The starting design was a 116-residue nanobody, modelled with all three CDR loops against a largely helical surface of a tetratricopeptide repeat protein from Phocaeicola plebeius. All structures and binding outcomes described here were predicted computationally, not measured.

Target: MDKVFACFSDAAKSGVLEAQYELVVCYRCGEGTEQDIRTAMYWYEKAADQGYLQAYQNMGIVYQNGLGDVPIDYDKAFICFKKAAEEESPDAYFCVGNCYLNGLGVDKNVKEAAAWFKKAAEKGEPDSMFHLAWMYQEGIGVEKNDELSEDYLYKAVKAGWEPAIKIMEEKD

Starting design: QVQLVESGGGLVRTGGSLRLSCAASGSSLKYSAVKWYRQAPGLQREWIATIAIYGFAEYASSVEGRFTGSRENEETVYLYLNNLEPEDTAVYYCEVRKLGSTKTYWGQGTQVTVSS

Co-folded model of the target and the binder:
Amino acid sequence: MDKVFACFSDAAKSGVLEAQYELVVCYRCGEGTEQDIRTAMYWYEKAADQGYLQAYQNMGIVYQNGLGDVPIDYDKAFICFKKAAEEESPDAYFCVGNCYLNGLGVDKNVKEAAAWFKKAAEKGEPDSMFHLAWMYQEGIGVEKNDELSEDYLYKAVKAGWEPAIKIMEEKD
Amino acid sequence: QVQLVESGGGLVRTGGSLRLSCAASGSSLKYSAVKWYRQAPGLQREWIATIAIYGFAEYASSVEGRFTGSRENEETVYLYLNNLEPEDTAVYYCEVRKLGSTKTYWGQGTQVTVSS
């Protein structure tokens, strides 16, 4: 047993949040122990119980994509992202919006998707700005509006979003 | 300059399947919505699908559940046609508009013929 891993494990069991976070990395990546995604999920929950709500965001990603012997579960992913969104996280807002856009763990609803992307964009989340630029150009979930589309594309560029920057460079 | 080529059409029996391709030469479709249309002889061109840049897709009610769009690489967008019926016989076209552009591009079309 790796001595560093043993220290993280002992501290995590004693409730040290930073150790719980490190222990998740150990189990998720197989560092100092065999990879064990289900045990990583257990420690995500313990960290979330102590107010580390980023854990719900990370759990949502595991459920949405599947990892190790944790299968894809869109319903659980959506619940996790909704919990992460309670803390007004822009990343969580984007993830909830994406669930509505693609019907992942919730019925597809493009109007809800746009509303969640707007909340994320208001907090500076650039992927949501890029999504909204496209949605306004095509009239998806919103009334078609080329002016708003261009505004959101420009905002995504200002936020450093590489796909948006590349598009604007091609326009000259 | 963008040149669009539709391909994958052909003759198929009722209940059969085809895969249509919309490919760009000289440009990527990564950041472009691709719309599919079809035109039967003597009829107006009809919208049938929109395949978005993030995997989102919409379908006309006449093809929903039977046709599926897919993005499998940055240069080609596919439209899978399943459970084809004679009423699906038409020339199929793709239309592309890049994000942030006012220009729209069309291909030459690919013929789909569904026999009884």

Residues were numbered sequentially along each chain, not by an antibody scheme. CDR2 gathered around target Trp134, CDR3 lay along target Gln137, and CDR1 reached target Phe130 and Glu138. Each round changed the baseline, the best binder up to that point.

## Round 1: Y31G and Y54T

Binder Tyr31 had rested on target Phe130, Pro163 and Ile167, and binder Tyr54 on target Phe130 and His131. Predicted binding under Y31G and Y54T was severely impaired. No reliable pose emerged; removing both rings may have cost too much packing, but their effects were not separated.

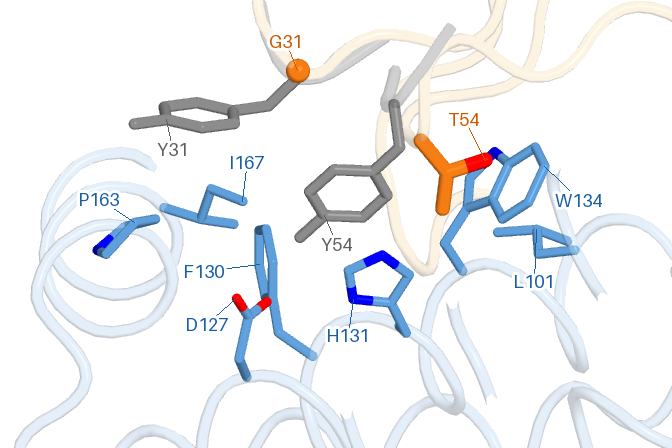
Y31G and Y54T overlaid on the earlier pose near target Phe130, His131 and Ile167, with old side chains gray, new ones orange and target residues blue. Throughout, dashed lines are the polar contacts of just the one model drawn; some don't hold up in repeat predictions, and the text doesn't count them.

## Round 2: A52S and I53V

Binder Ala52 and Ile53 both lay against target Trp134. Together, A52S and I53V made the modelled binder hold less tightly. Its placement was uncertain, but a more polar residue beside a shorter one plausibly covered the indole ring less well.

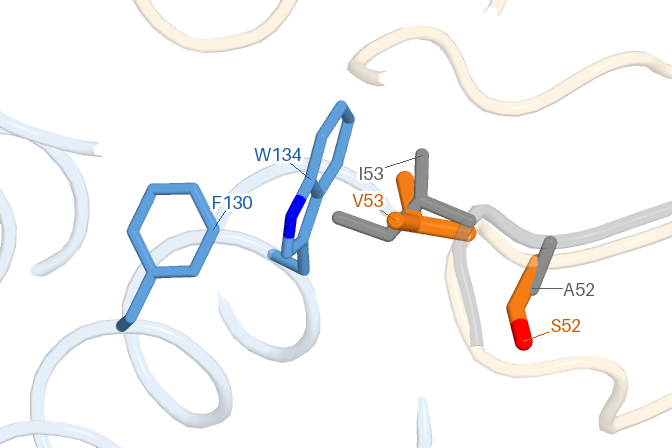
A52S and I53V beside target Phe130 and Trp134.

## Round 3: G100D

In CDR3, the Gly100 backbone hydrogen-bonded to target Gln137 and Lys171. G100D was expected to lower affinity sharply. No dependable pose was obtained; a side chain may have crowded this backbone contact, or its charge may have been repelled by target Glu150.

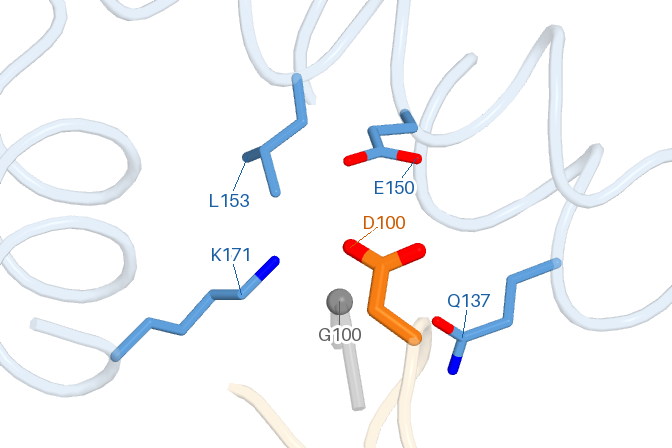
G100D overlaid on the earlier pose near target Gln137, Glu150 and Lys171.

## Round 4: S101L

Ser101 in CDR3 only grazed target Gln137. In the screen, S101L was predicted to weaken binding. The variant could not be placed reliably, and the serine's marginal contact did not explain the loss.

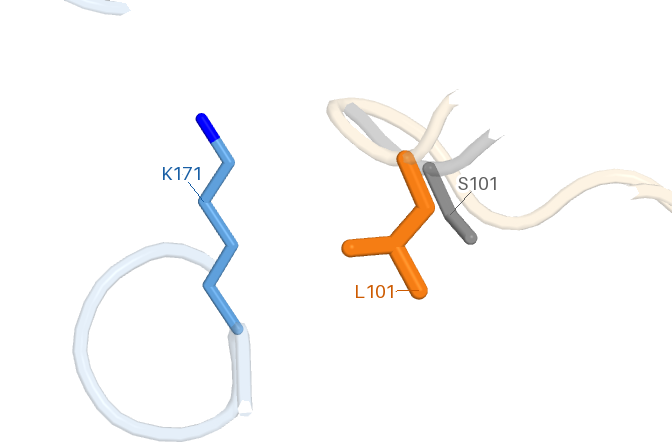
S101L near target Lys171.

## Round 5: Y31W and F56L

Binder Tyr31 touched target Phe130, Pro163 and Ile167, while Phe56 in CDR2 sat among target Leu101, Lys108, Val110, Trp134 and Ile140. Predicted affinity for the Y31W and F56L variant went down. Trp31 kept the tyrosine's partners, but Leu56 reached only target Leu101 and Ile140. Poorer filling of that mostly hydrophobic site was a possible cause, although neither change was isolated.

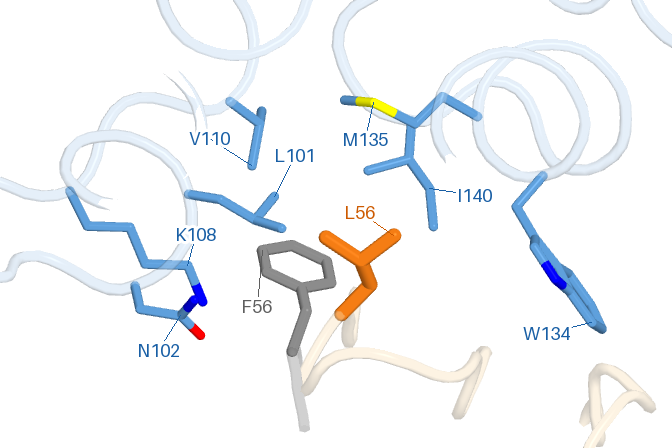
F56L among target Leu101, Val110, Trp134 and Ile140.

## Round 6: L99W

Leu99 in CDR3 nestled among target Phe130, Ala133, Trp134, Gln137 and Ile167. Computed binding under L99W was greatly impaired. No credible pose remained, suggesting that tryptophan was too bulky for this pocket between helices.

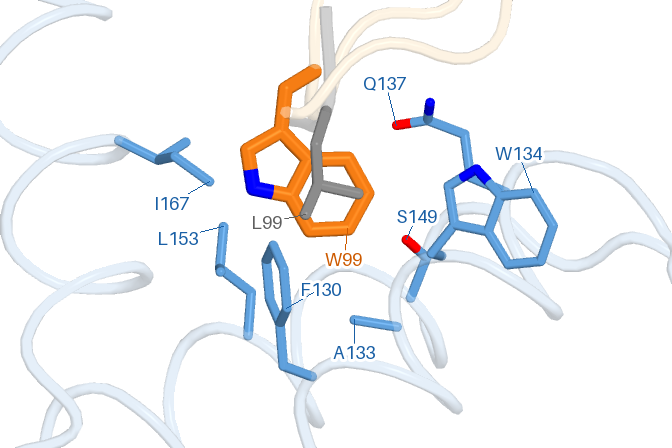
L99W among target Phe130, Ala133, Trp134 and Ile167.

## Round 7: I53F

Ile53 in CDR2 leaned on target Trp134. Put simply, I53F made the binder stick more tightly in the prediction, and it entered the baseline. Phe53 kept that contact and added target Phe130, so the larger ring probably helped by bridging the two aromatic residues.

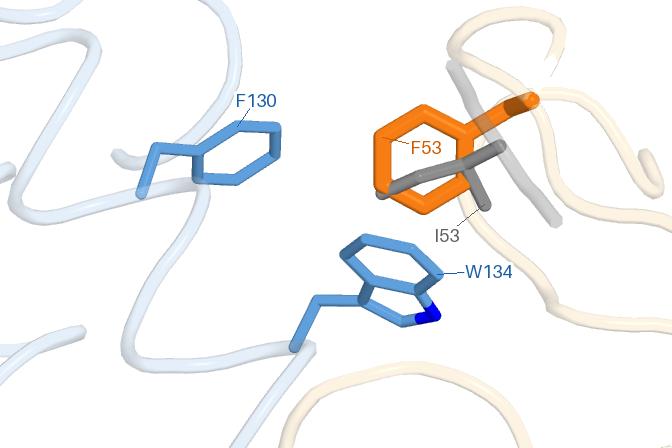
I53F beside target Phe130 and Trp134.

## Round 8: L99V

In the new baseline, binder Leu99 touched target Leu153 as well as its earlier partners. L99V was expected to reduce affinity drastically. The pose became uncertain, and the shorter, beta-branched valine presumably could not reach far enough into the pocket.

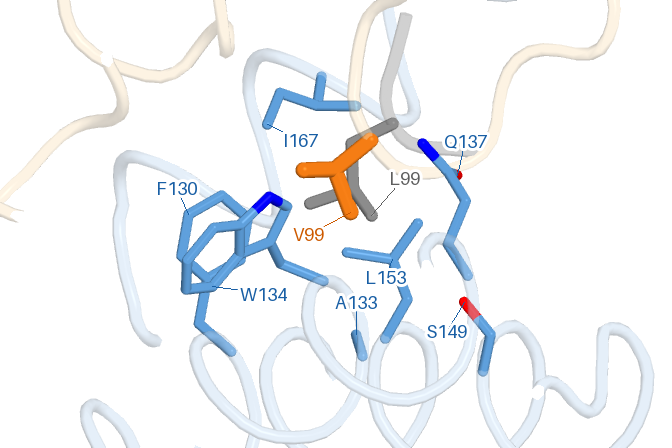
L99V among target Phe130, Trp134, Leu153 and Ile167.

## Round 9: F56H and G100Q

Binder Phe56 occupied the site around target Leu101 and Ile140, and binder Gly100 made backbone hydrogen bonds to target Gln137 and Lys171. F56H with G100Q was predicted to weaken binding greatly. No reliable complex resulted. A polar ring in a hydrophobic site, a side chain in place of glycine, or both could have been responsible.

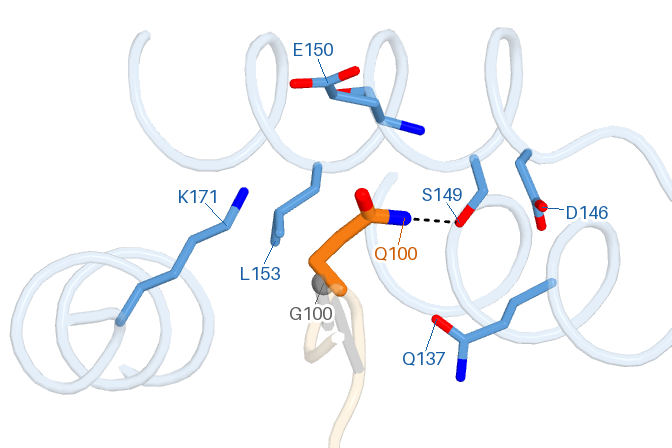
G100Q near target Gln137, Glu150 and Lys171.

## Round 10: Y31G, K35D and F53L

Binder Tyr31 and Phe53 shared target Phe130, while binder Lys35 formed a salt bridge with target Glu138. Predicted affinity fell steeply with Y31G, K35D and F53L. The variant had no trustworthy pose. Placing an acid opposite the glutamate while removing two rings may have combined repulsion with lost packing.

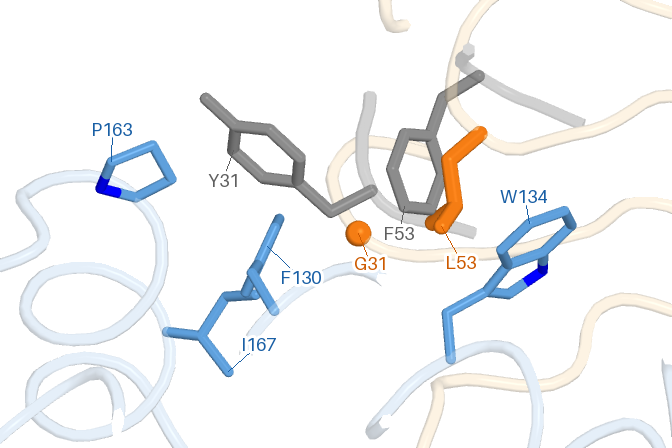
Y31G and F53L overlaid on the earlier pose near target Phe130, Trp134 and Ile167.

## Round 11: Y31N

Tyr31 in CDR1 spanned target Phe130, Pro163 and Ile167. Modelled binding under Y31N was essentially preserved, and the baseline kept tyrosine. Asn31 touched only target Ile167, and binder Tyr54 and Phe56 lost contact with target Trp134. A ring at position 31 thus appeared dispensable.

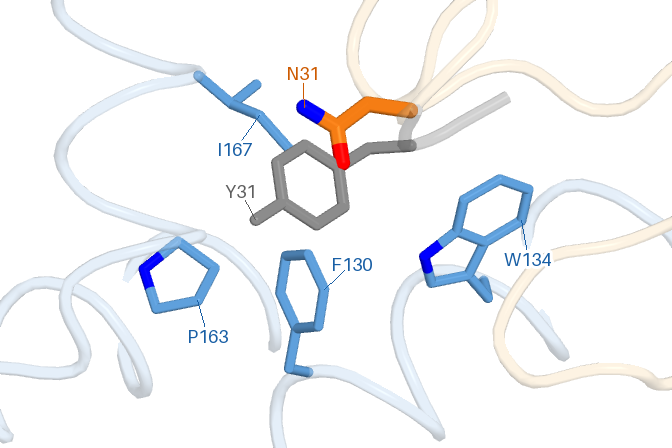
Y31N near target Phe130, Pro163 and Ile167.

## Round 12: K35Y, A52V and F56L

Binder Lys35 paired with target Glu138, and binder Ala52 and Phe56 both met target Trp134. With K35Y, A52V and F56L, the binder was predicted to hold about as before, and the changes were not retained.

Tyr35 hydrogen-bonded to target Glu138, Val52 touched target Trp134 and Glu138, and Leu56 kept only target Leu101. Binder Glu58 gained contact with target Ile140, while binder Tyr54 left target Trp134. The gains may have offset the losses.

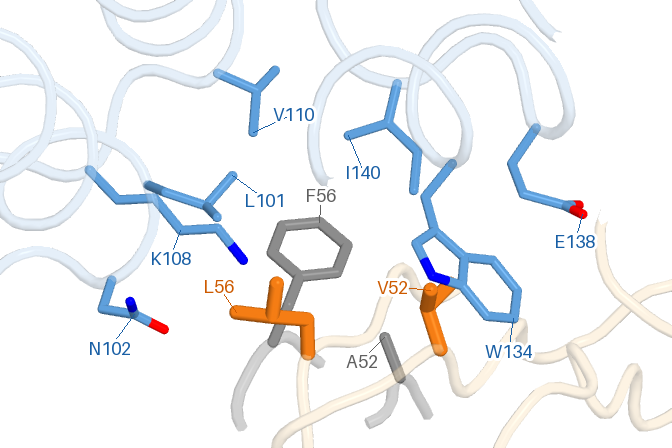
F56L and A52V near target Leu101, Trp134 and Glu138.

## Round 13: Y54N and K98R

Binder Tyr54 covered target Phe130, His131 and Trp134, and the backbone of binder Lys98 hydrogen-bonded to target Gln137. Y54N with K98R was expected to raise affinity, and both were carried forward.

Asn54 hydrogen-bonded to target His131 and, through its backbone, to target Asn102. Arg98 kept its backbone bond and engaged target Glu170 through a salt bridge and a hydrogen bond. Binder Phe56 and Ser101 gained bonds to target Asn102 and Asp172, respectively, while binder Gly100 lost its bond to target Lys171. The richer polar network may have helped, though neither change could be credited alone.

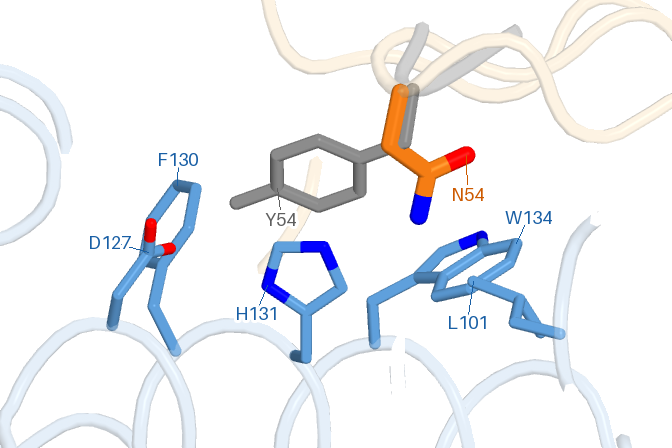
Y54N beside target Phe130, His131 and Trp134.

## Round 14: R98L

Arg98 in CDR3 linked target Gln137 and Glu170. R98L was predicted to leave binding roughly unchanged, and arginine stayed. Leu98 merely brushed target Gln137, and binder Ser101 lost target Asp172, but binder Gly100 regained its bond to target Lys171. Either that bond compensated, or the salt bridge had probably contributed little.

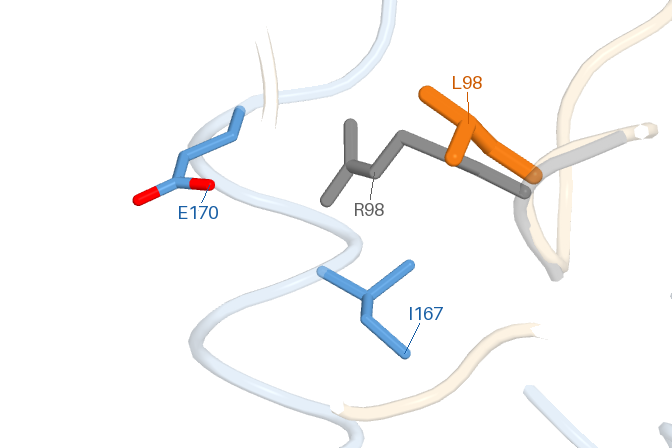
R98L near target Ile167 and Glu170.

## Round 15: N54S, F56I and L99M

Binder Asn54 bonded to target Asn102 and His131, while binder Phe56 and Leu99 filled the hydrophobic sites adjoining target Trp134. Predicted affinity dropped sharply with N54S, F56I and L99M. No convincing pose was found. The two sites may have required particular shapes as well as hydrophobicity, although the serine could also have contributed.

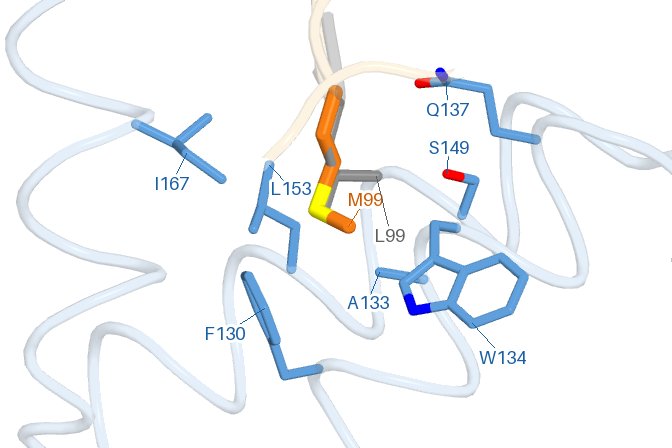
L99M among target Phe130, Trp134, Leu153 and Ile167.

## Round 16: A33T, E58D and T102R

Ala33 in CDR1 rested on target Glu138, Glu58 in CDR2 scarcely reached target Lys108, and Thr102 in CDR3 had no consistent partner. Predicted binding under A33T, E58D and T102R was greatly improved, and all three were retained.

Thr33 added a hydrogen bond to target Trp134, while Asp58 and Arg102 formed salt bridges with target Lys108 and Glu150, respectively. Binder Arg97 gained a bond to the target Gln137 backbone and binder Arg98 met target Ile167, although binder Asn54 lost its hydrogen bonds. Complementary charges flanking the hydrophobic core probably helped, but individual contributions were unresolved.

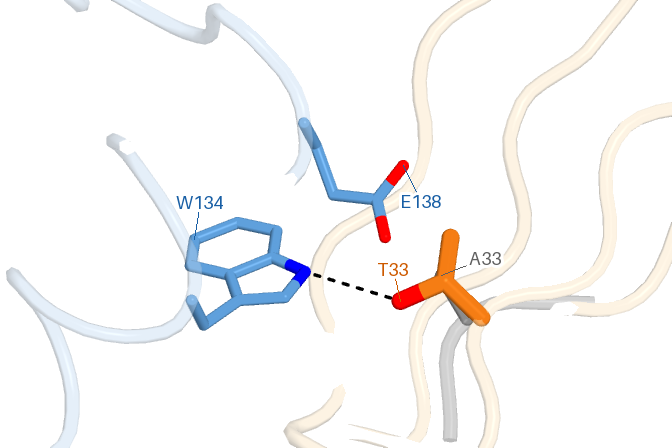
A33T beside target Trp134 and Glu138.

## Resulting design and target preferences

The best design carried A33T, I53F, Y54N, E58D, K98R and T102R. Its interface was modelled with confidence, and its predicted binding far exceeded that of the start.

Final design: QVQLVESGGGLVRTGGSLRLSCAASGSSLKYSTVKWYRQAPGLQREWIATIAFNGFADYASSVEGRFTGSRENEETVYLYLNNLEPEDTAVYYCEVRRLGSRKTYWGQGTQVTVSS

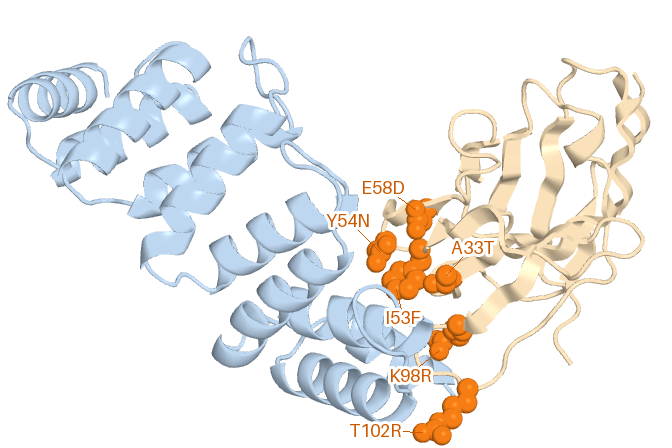
The final complex, with the target pale blue, the binder pale orange and side chains differing from the start as orange spheres.

The predictions favored a hydrophobic core around target Phe130 and Trp134, built from binder Leu99, Phe53 and probably Phe56, with binder Gly100 bringing its backbone against target Gln137. Single changes supported the choices at 53, 99 and 100, whereas position 56 was varied only in combination.

Around this core, they favored binder Thr33, Asp58 and Arg102 as a group, with the charges matched to target Lys108 and Glu150, and binder Asn54 and Arg98 as a pair. Binder positions 31 and 98 tolerated asparagine and leucine, respectively, and position 35 appeared suited to a hydrogen-bond donor facing target Glu138. The predictions argued against tryptophan or valine at binder position 99, replacing Gly100, leucine at 101, and serine at 52 combined with valine at 53.